# Substitutions in a minibinder against a Bacteriovorax response regulatory domain

The target was a response regulatory domain-containing protein from unclassified Bacteriovorax.

Target sequence: MASKIVLVDDDDKIAELSGQSLISKGYDVTIFTEPALAIEFILTHSDVDIIITDNIMPGINGQELIEKCYEERPDLKFILATGDDSSGIEISQYNNSVVIVPKPFKRKDLIDAIEAFK

Starting binder sequence: NSKEVEEAYRKLEYYKKKLQKLLAKRDDPLARALISAIESVKSPEQAVTIVERMEEDAEEFIRELEQ

Modelled complex:
Amino acid sequence: MASKIVLVDDDDKIAELSGQSLISKGYDVTIFTEPALAIEFILTHSDVDIIITDNIMPGINGQELIEKCYEERPDLKFILATGDDSSGIEISQYNNSVVIVPKPFKRKDLIDAIEAFK
Amino acid sequence: NSKEVEEAYRKLEYYKKKLQKLLAKRDDPLARALISAIESVKSPEQAVTIVERMEEDAEEFIRELEQ
Repeated sequence: MASKIVLVDDDDKIAELSGQSLISKGYDVTIFTEPALAIEFILTHSDVDIIITDNIMPGINGQELIEKCYEERPDLKFILATGDDSSGIEISQYNNSVVIVPKPFKRKDLIDAIEAFK
Repeated sequence: NSKEVEEAYRKLEYYKKKLQKLLAKRDDPLARALISAIESVKSPEQAVTIVERMEEDAEEFIRELEQ
């Protein structure tokens, strides 16, 4: 069964590039540049399995997005893309549902993280 | 470093030209996204980041085009 992925990044060109790269490899990806809209979609579409989110975003950041979604859907899996070395990011409360992918990363790094959830 | 930045800009120009050739033959959403990302570069940091994120896809397309 193909995983339904939501990709969230406030940089519209990076979001489109990343999303289309994964789509070209056969993944089912829906792209958002607004975290609030992504959260609404995730929580109203039970077929969403995996969330890829940038960490630093205006308004709602990636950690806040994960917190809000996990609270309602603890079955979700998250890939948190971050530019810092992830020091100070607390993910132990999510029961291994969150994987951190440090920037800079390549398409292979995202695919590896996606496949690790399977 | 300035060498990495120079190489990044060189790669972006090369990839854009090749991807434009591909789009002239067939429409492809990924190729459009790659070109759009290249055209959006405003800084040396962005150039390096964009190359890192797009290089695998661009090289795959170029290999296909030259086959």

All structures and outcomes reported here were computed from models of the binding interface, and none was measured.

## Round 1

The starting binder, the first template, received two substitutions in helix 3: arginine 53 to serine and glutamate 56 to glutamine. Arg53 had hydrogen-bonded to target Ser18 and packed against Phe105. Glu56 had formed a salt bridge with target Arg107 and hydrogen bonds to the backbone of Arg107 and Lys108.

With these substitutions, predicted affinity slipped. Ser53 only grazed the target's Pro104–Lys106 loop, and Gln56 only grazed Lys106. Serine was probably too short to replace arginine, and glutamine could not form the salt bridge. Neither was kept.

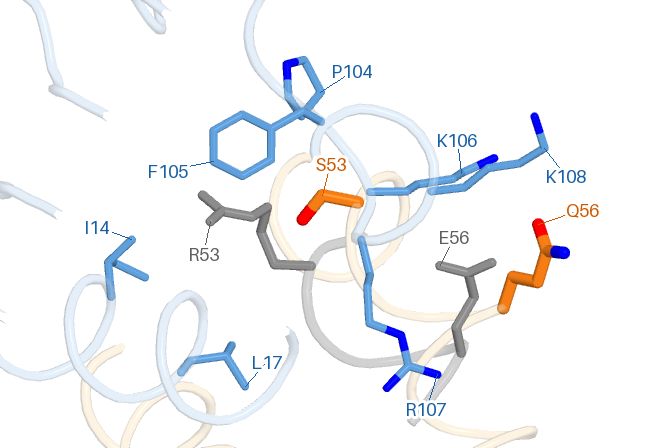
Arginine 53 to serine and glutamate 56 to glutamine near target Phe105 and Arg107, with old side chains gray, new ones orange and target residues blue. The close-ups each come from a single predicted structure, whose polar contacts are dashed; a bond that most other predictions lack is treated as absent in the text.

## Round 2

Binder glutamate 56 was changed to methionine and glutamate 60 to proline. Both had formed salt bridges with target Arg107, and Glu60 another with Lys25.

The modeled pair appeared to impair binding severely and was dropped. No reliable bound arrangement emerged. Removing two acids opposite a basic patch was a plausible cause, as was proline's tendency to break helices.

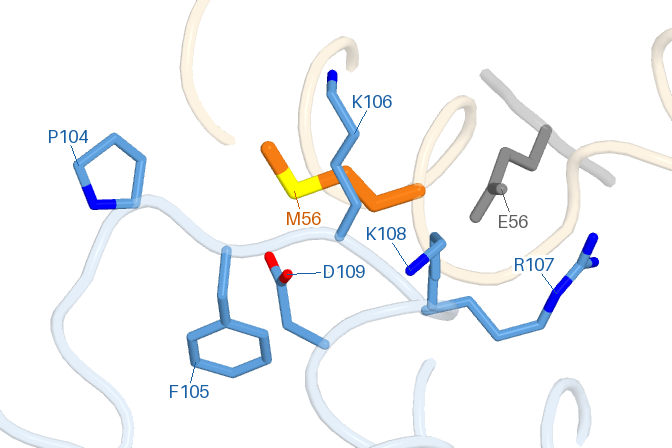
Glutamate 56 to methionine, overlaid on the template's pose near target Pro104 through Asp109.

## Round 3

Binder arginine 53 became glutamine and glutamate 56 became arginine. The former had contacted target Ser18 and Phe105, the latter Arg107 and Lys108.

Put simply, the variant was predicted to stick far less tightly, and the template stood. The complex could not be modeled with confidence. Arg56 may have been repelled by the target's Lys106, Arg107 and Lys108, though Gln53 could also have contributed.

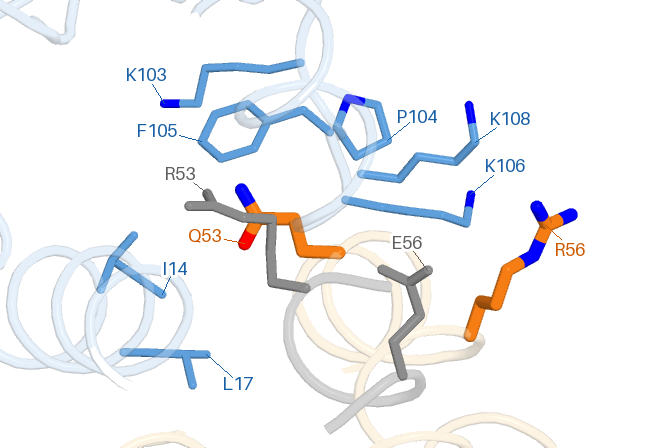
Arginine 53 to glutamine and glutamate 56 to arginine near target Phe105, Lys106 and Lys108.

## Round 4

The binder substitutions were alanine 37 to lysine and glutamate 52 to lysine. Ala37, in helix 2, had lightly touched target Lys13 and Leu17, while Glu52 had packed against Pro104.

Where both lysines were introduced, computed affinity fell sharply, and they were discarded. The binder's placement was too uncertain to assign contacts. Added positive charge near the target's own lysines, or crowding at position 37, could have been responsible.

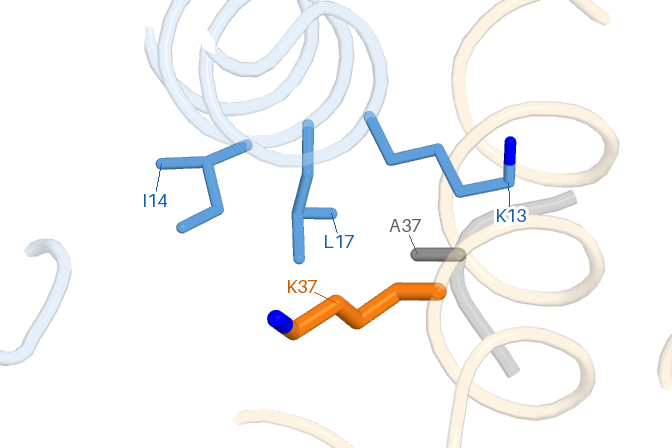
Alanine 37 to lysine near target Lys13, Ile14 and Leu17.

## Round 5

Binder serine 36 was changed to glutamate and threonine 49 to histidine. Ser36 had hydrogen-bonded to target Lys13, whereas Thr49 had no persistent target contact.

In the model, this pair appeared to enhance binding, and the variant became the template. Glu36 lay against target Lys13, offering a complementary charge, and the larger His49 reached Pro104. Either contact could have supplied the gain.

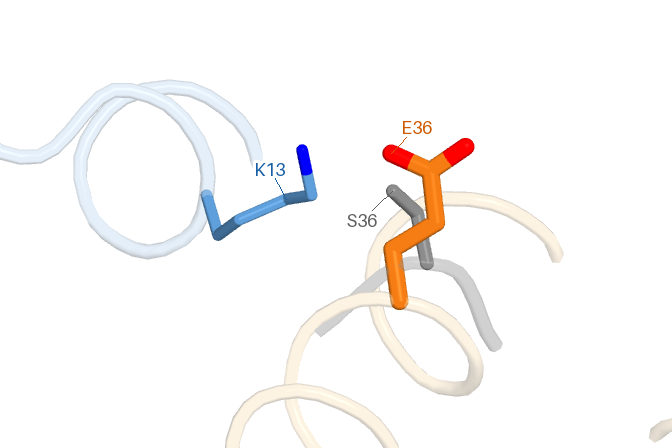
Serine 36 to glutamate beside target Lys13.

## Round 6

A single binder substitution was made, arginine 53 to phenylalanine. In the current template, Arg53 had packed against target Phe105.

This change was predicted to make the binder stick much more tightly and was carried forward. Phe53 packed against target Ser18, Ser21, Phe105, Arg107 and Leu110, and its backbone hydrogen-bonded to that of Phe105. Binder Lys42 gained a salt bridge with target Asp11, although binder Glu56 lost its backbone hydrogen bonds to the target. The ring probably filled a partly hydrophobic pocket while removing a positive charge near Arg107.

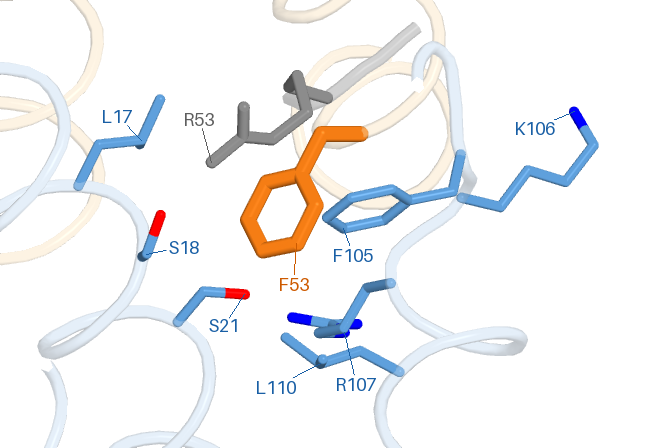
Arginine 53 to phenylalanine among target Leu17, Ser18, Ser21, Phe105, Arg107 and Leu110.

## Round 7

In binder helix 2, leucine 30 became phenylalanine and glutamate 36 became aspartate. Leu30 had packed against target Gln20 and Ser21, and Glu36 had formed a salt bridge with Lys13.

With both in place, predicted affinity declined, so the template was retained. Phe30 contacted target Leu17, Ser21 and Ser24 instead, while Asp36 touched Lys13 without the salt bridge. The ring may have fitted poorly, or aspartate may have been too short to pair with the lysine.

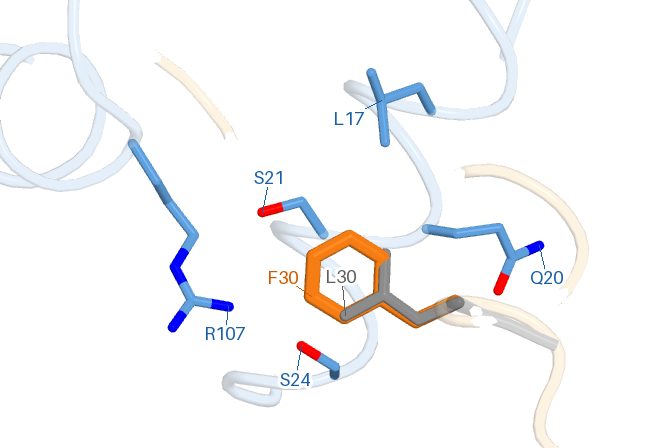
Leucine 30 to phenylalanine near target Leu17, Gln20, Ser21 and Ser24.

## Round 8

Three binder substitutions were combined: leucine 22 to valine, leucine 34 to alanine and glutamate 52 to alanine. Leu22 had no lasting target contact, Leu34 had packed against target Leu17, and Glu52 had touched Pro104 and formed a salt bridge with Lys106.

As modeled, the combination appeared to strengthen binding, and it became the template. Val22 remained off the interface, and both alanines only brushed the target. Elsewhere, binder Glu56 paired with target Arg107, binder Asp57 with Ser21, and binder Glu60 with Lys25. Smaller side chains may have let helix 3 settle more favorably, but no substitution could be credited individually.

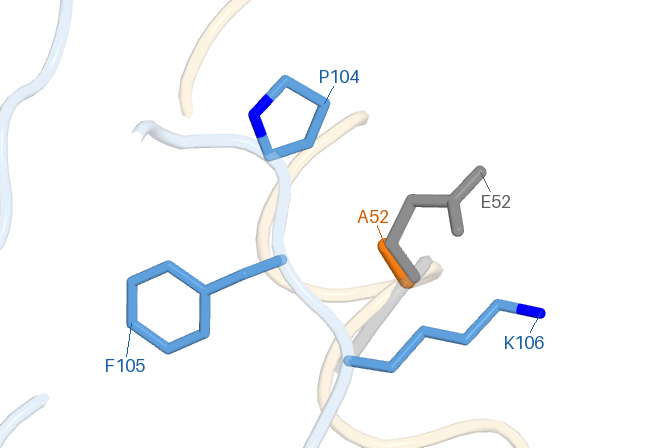
Glutamate 52 to alanine beside target Pro104, Phe105 and Lys106.

## Round 9

Binder glutamate 6 was changed to arginine, tyrosine 15 to tryptophan and arginine 26 to glycine. None had been in regular contact with the target.

In short, the variant was predicted to stick about as before and was not adopted. The new residues also stayed off the interface, which probably explained the tolerance, although binder Glu60 lost its salt bridge with target Arg107.

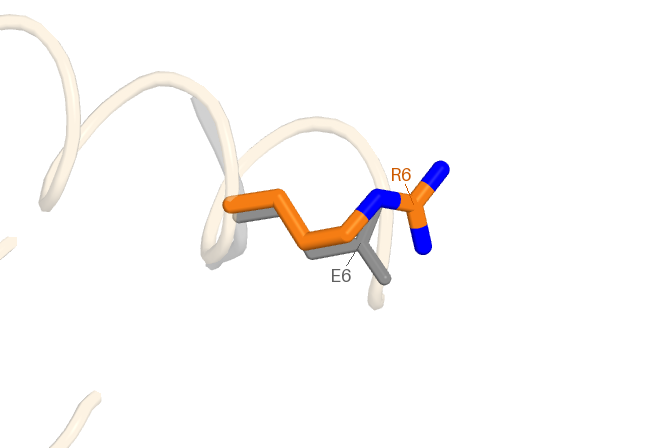
Glutamate 6 to arginine, with no target residue close enough to draw.

## Round 10

The binder substitutions were isoleucine 35 to valine, glutamate 45 to arginine and glutamate 56 to alanine. Only Glu56 had engaged the target, through packing and a salt bridge with Arg107.

Where these were made, computed affinity was essentially preserved, and the template stayed. Ala56 scarcely reached target Arg107, and Val35 and Arg45 made no stable contact. Binder Met54 gained packing against target Leu17, while binder Glu60 lost its bridge to Lys25. Glu56 thus seemed dispensable here, perhaps because neighboring acids still served Arg107.

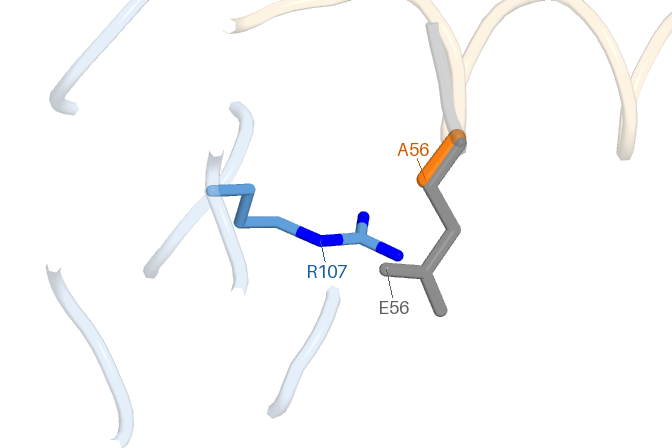
Glutamate 56 to alanine opposite target Arg107.

## Round 11

Binder leucine 30 became valine, alanine 37 became proline and glutamate 45 became proline. Leu30 had rested against target Gln20 and Ser21, and Ala37 against Leu17. Glu45 had no consistent partner.

The modeled set appeared to impair binding and was rejected. Val30 kept only target Gln20, Pro37 contacted Lys13, Ile14 and Leu17, and Pro45 remained uninvolved. Salt bridges from binder Glu36 to target Lys13 and from binder Glu60 to Lys25 disappeared. Proline may have distorted helix 2, and valine may have been too short.

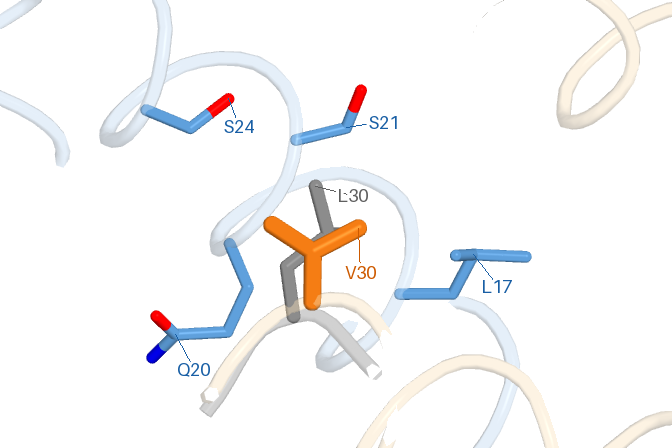
Leucine 30 to valine near target Leu17, Gln20, Ser21 and Ser24.

## Round 12

Binder tyrosine 15 was changed to tryptophan and leucine 65 to asparagine. Neither had a persistent target contact.

The variant was predicted to stick less tightly and was set aside. Both new residues stayed off the interface, yet binder His49, Glu56 and Asp57 lost polar contacts with target Phe105, Arg107 and Ser21, respectively. Direct contacts did not explain this. Because Trp15 had been tolerated in round 9, Asn65 may have disturbed the binder's own packing.

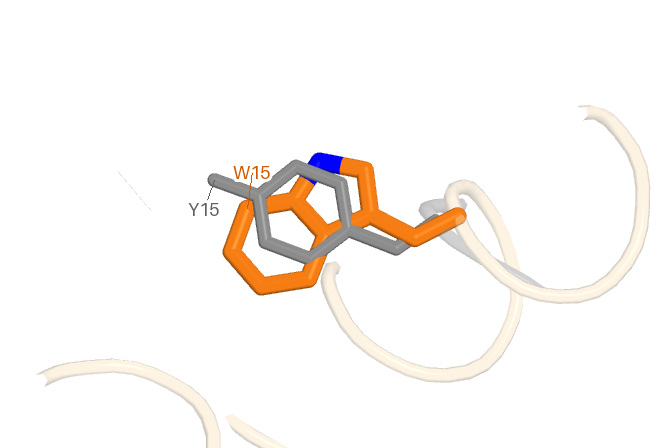
Tyrosine 15 to tryptophan, with no target residue within drawing range.

## Round 13

Three binder positions reverted to their starting residues: glutamate 36 to serine, alanine 52 to glutamate and phenylalanine 53 to arginine. Glu36 had paired with target Lys13, Ala52 had grazed Pro104 through Arg107, and Phe53 had filled the pocket around Phe105.

With these reversions, predicted affinity was roughly preserved, and the template was unchanged. Ser36 touched target Lys13, Glu52 packed against Pro104, and Arg53 contacted Leu17 and Phe105 and hydrogen-bonded to Ser18. Binder Glu56 regained its hydrogen bonds to the target's Arg107 and Lys108 backbone. This polar network may have compensated for the ring, suggesting that the advantage of Phe53 depended on its surroundings.

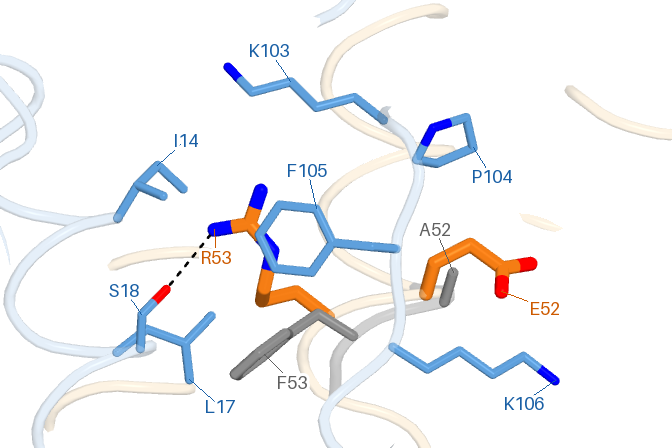
Phenylalanine 53 to arginine and alanine 52 to glutamate near target Leu17, Ser18, Pro104 and Phe105.

## Round 14

In binder helix 1, glutamate 6 and glutamate 13 were each changed to arginine. Neither had engaged the target.

The modeled pair appeared to leave binding largely unaffected and was not kept. Neither arginine found a target partner, so these charge reversals were probably too distant to matter.

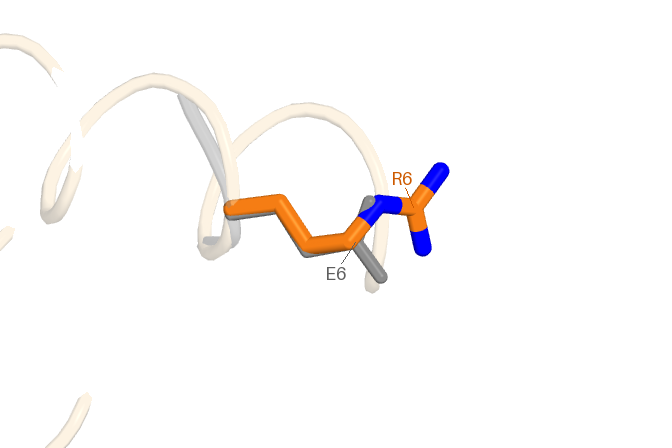
Glutamate 6 to arginine, with no target residue near enough to show.

## Round 15

Binder alanine 33 became leucine and aspartate 57 became alanine. Ala33 had packed against target Glu16 and Gln20. Asp57 had hydrogen-bonded to target Ser21 and formed a salt bridge with Arg107.

Put simply, the variant was predicted to stick far less tightly, and it was discarded. Leu33 kept the same partners, but Ala57 only brushed target Arg107. Binder Ala37, Lys42 and His49 also lost interactions with target Leu17, Asp11 and the Phe105 backbone, respectively. Loss of the aspartate was a likely cause, although the bulkier leucine could also have displaced helix 2.

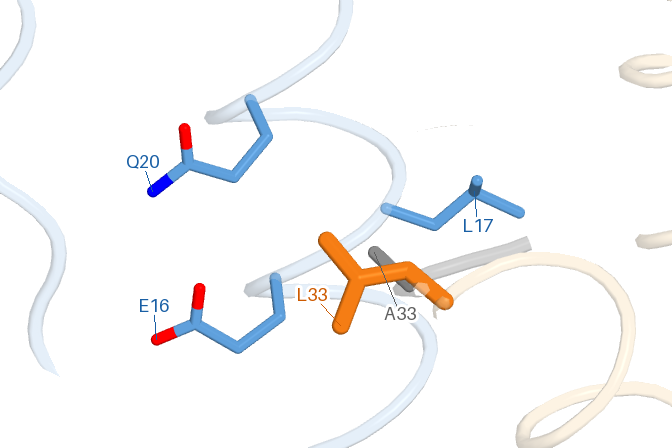
Alanine 33 to leucine near target Glu16, Leu17 and Gln20.

## Round 16

The binder substitutions were aspartate 28 to asparagine and glutamate 45 to arginine. Neither residue had a regular target partner.

Where both were made, computed affinity held about level, and the template remained. Asn28 stayed off the interface. Arg45 formed a salt bridge with target Asp84 and binder Met54 reached Leu17, but binder Glu60 lost its bridge to Arg107. The gains may have been offset, or the peripheral bridge may have contributed little.

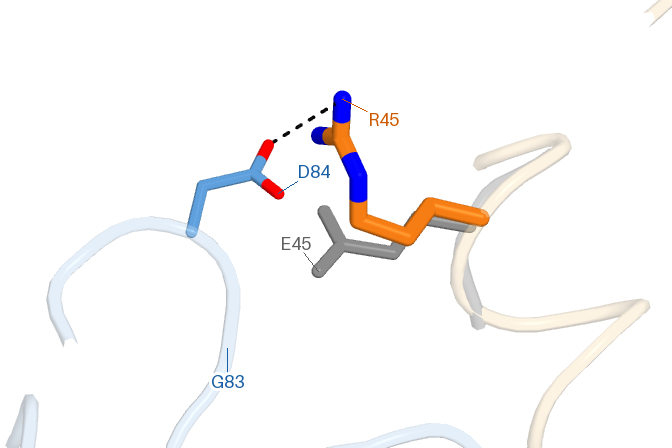
Glutamate 45 to arginine beside target Gly83 and Asp84.

## Round 17

Binder glutamate 6, which had no stable target contact, was changed to arginine on its own.

In the model, this appeared to leave binding unaffected, and it was not adopted. Arg6 again made no contact, consistent with a position remote from the interface.

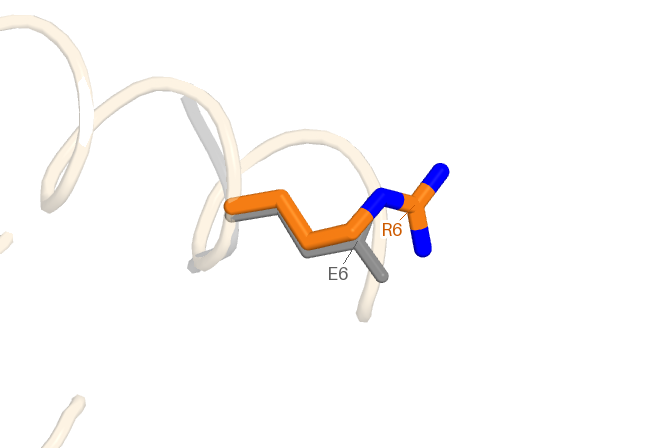
Glutamate 6 to arginine, with no target residue close enough to appear.

## Round 18

Binder glutamate 45 became lysine, glutamate 56 became histidine and glutamate 60 became tyrosine. Glu45 had been off the interface, Glu56 had paired with target Arg107, and Glu60 with both Lys25 and Arg107.

This variant was predicted to stick less tightly and was dropped. His56 only skimmed target Arg107, while Lys45 and Tyr60 had no lasting contact. Since round 10 had tolerated replacing Glu45 and Glu56, losing Glu60, or both neighboring acids together, was the likelier cause.

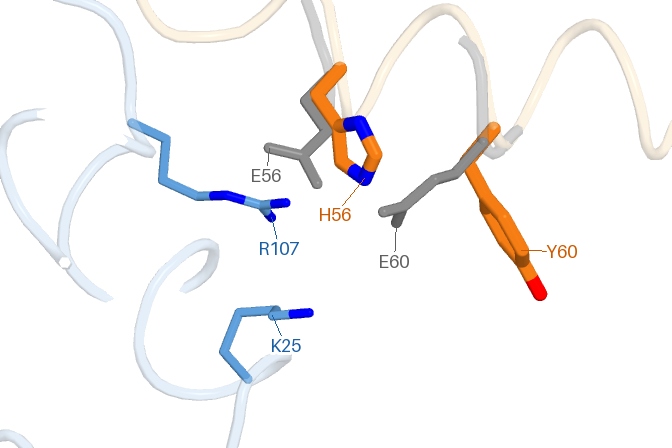
Glutamate 56 to histidine and glutamate 60 to tyrosine near target Lys25 and Arg107.

## Round 19

Binder serine 43, a loop residue without a persistent target contact, was changed to threonine.

With this substitution, predicted affinity was about the same, and the template was retained. Thr43 also stayed off the interface. Binder Lys42 lost its salt bridge with target Asp11, suggesting that this bridge contributed little.

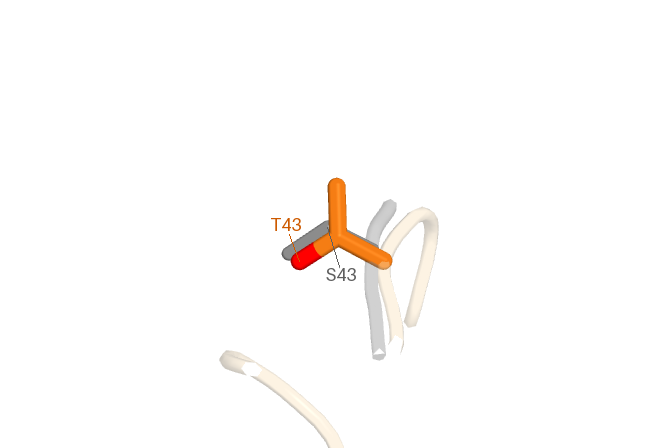
Serine 43 to threonine, with no target residue near enough to draw.

## Final design and target preferences

The best design was the round 8 variant, which carried Val22, Ala34, Glu36, His49, Ala52 and Phe53. Its interface was modeled with confidence, and it was predicted to bind far better than the starting binder.

Final binder sequence: NSKEVEEAYRKLEYYKKKLQKVLAKRDDPLARAAIEAIESVKSPEQAVHIVAFMEEDAEEFIRELEQ

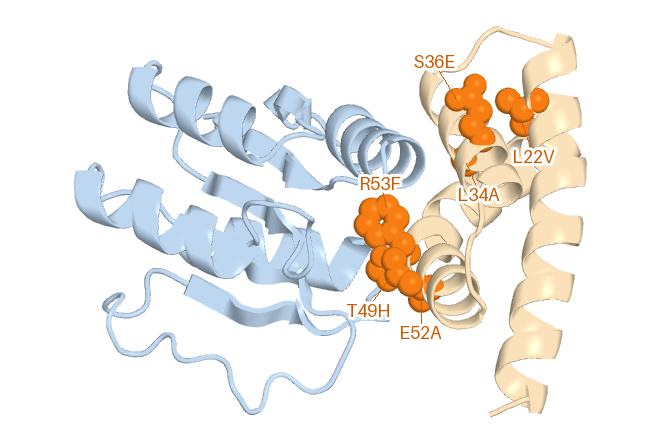
The final complex, with the target pale blue, the binder pale orange and side chains that differ from the start as orange spheres.

The predictions favored an aromatic ring at binder position 53, set among target Leu17, Ser18, Ser21, Phe105, Arg107 and Leu110. Phenylalanine gave the only gain traceable to a single substitution, although arginine was comparable in one later combination. Nearby, binder His49 covered target Lys103 through Phe105 and hydrogen-bonded to the Phe105 backbone, while binder Val48 packed against Pro104. Binder Gln46 and Ile50 covered target Ile14.

The models also favored acidic side chains opposite the target's basic residues. Binder Asp57 and Glu60 served target Ser21, Lys25 and Arg107, with Glu56 a more dispensable partner, and binder Glu36 paired with target Lys13. Along helix 2, the preferred design had leucine at binder position 30 and alanines at 33, 34 and 37, facing target Glu16 through Ser21. Alanine also sufficed at binder position 52.

The predictions disfavored variants that put positive charge at binder positions 37, 52 or 56, removed Asp57 or Glu60, resized Leu30, enlarged Ala33, placed proline within a contacting helix or made Leu65 polar. Each of these was tested only alongside other substitutions, so the individual penalties remained inferences. Changing the binder's surface away from the interface brought no predicted gain.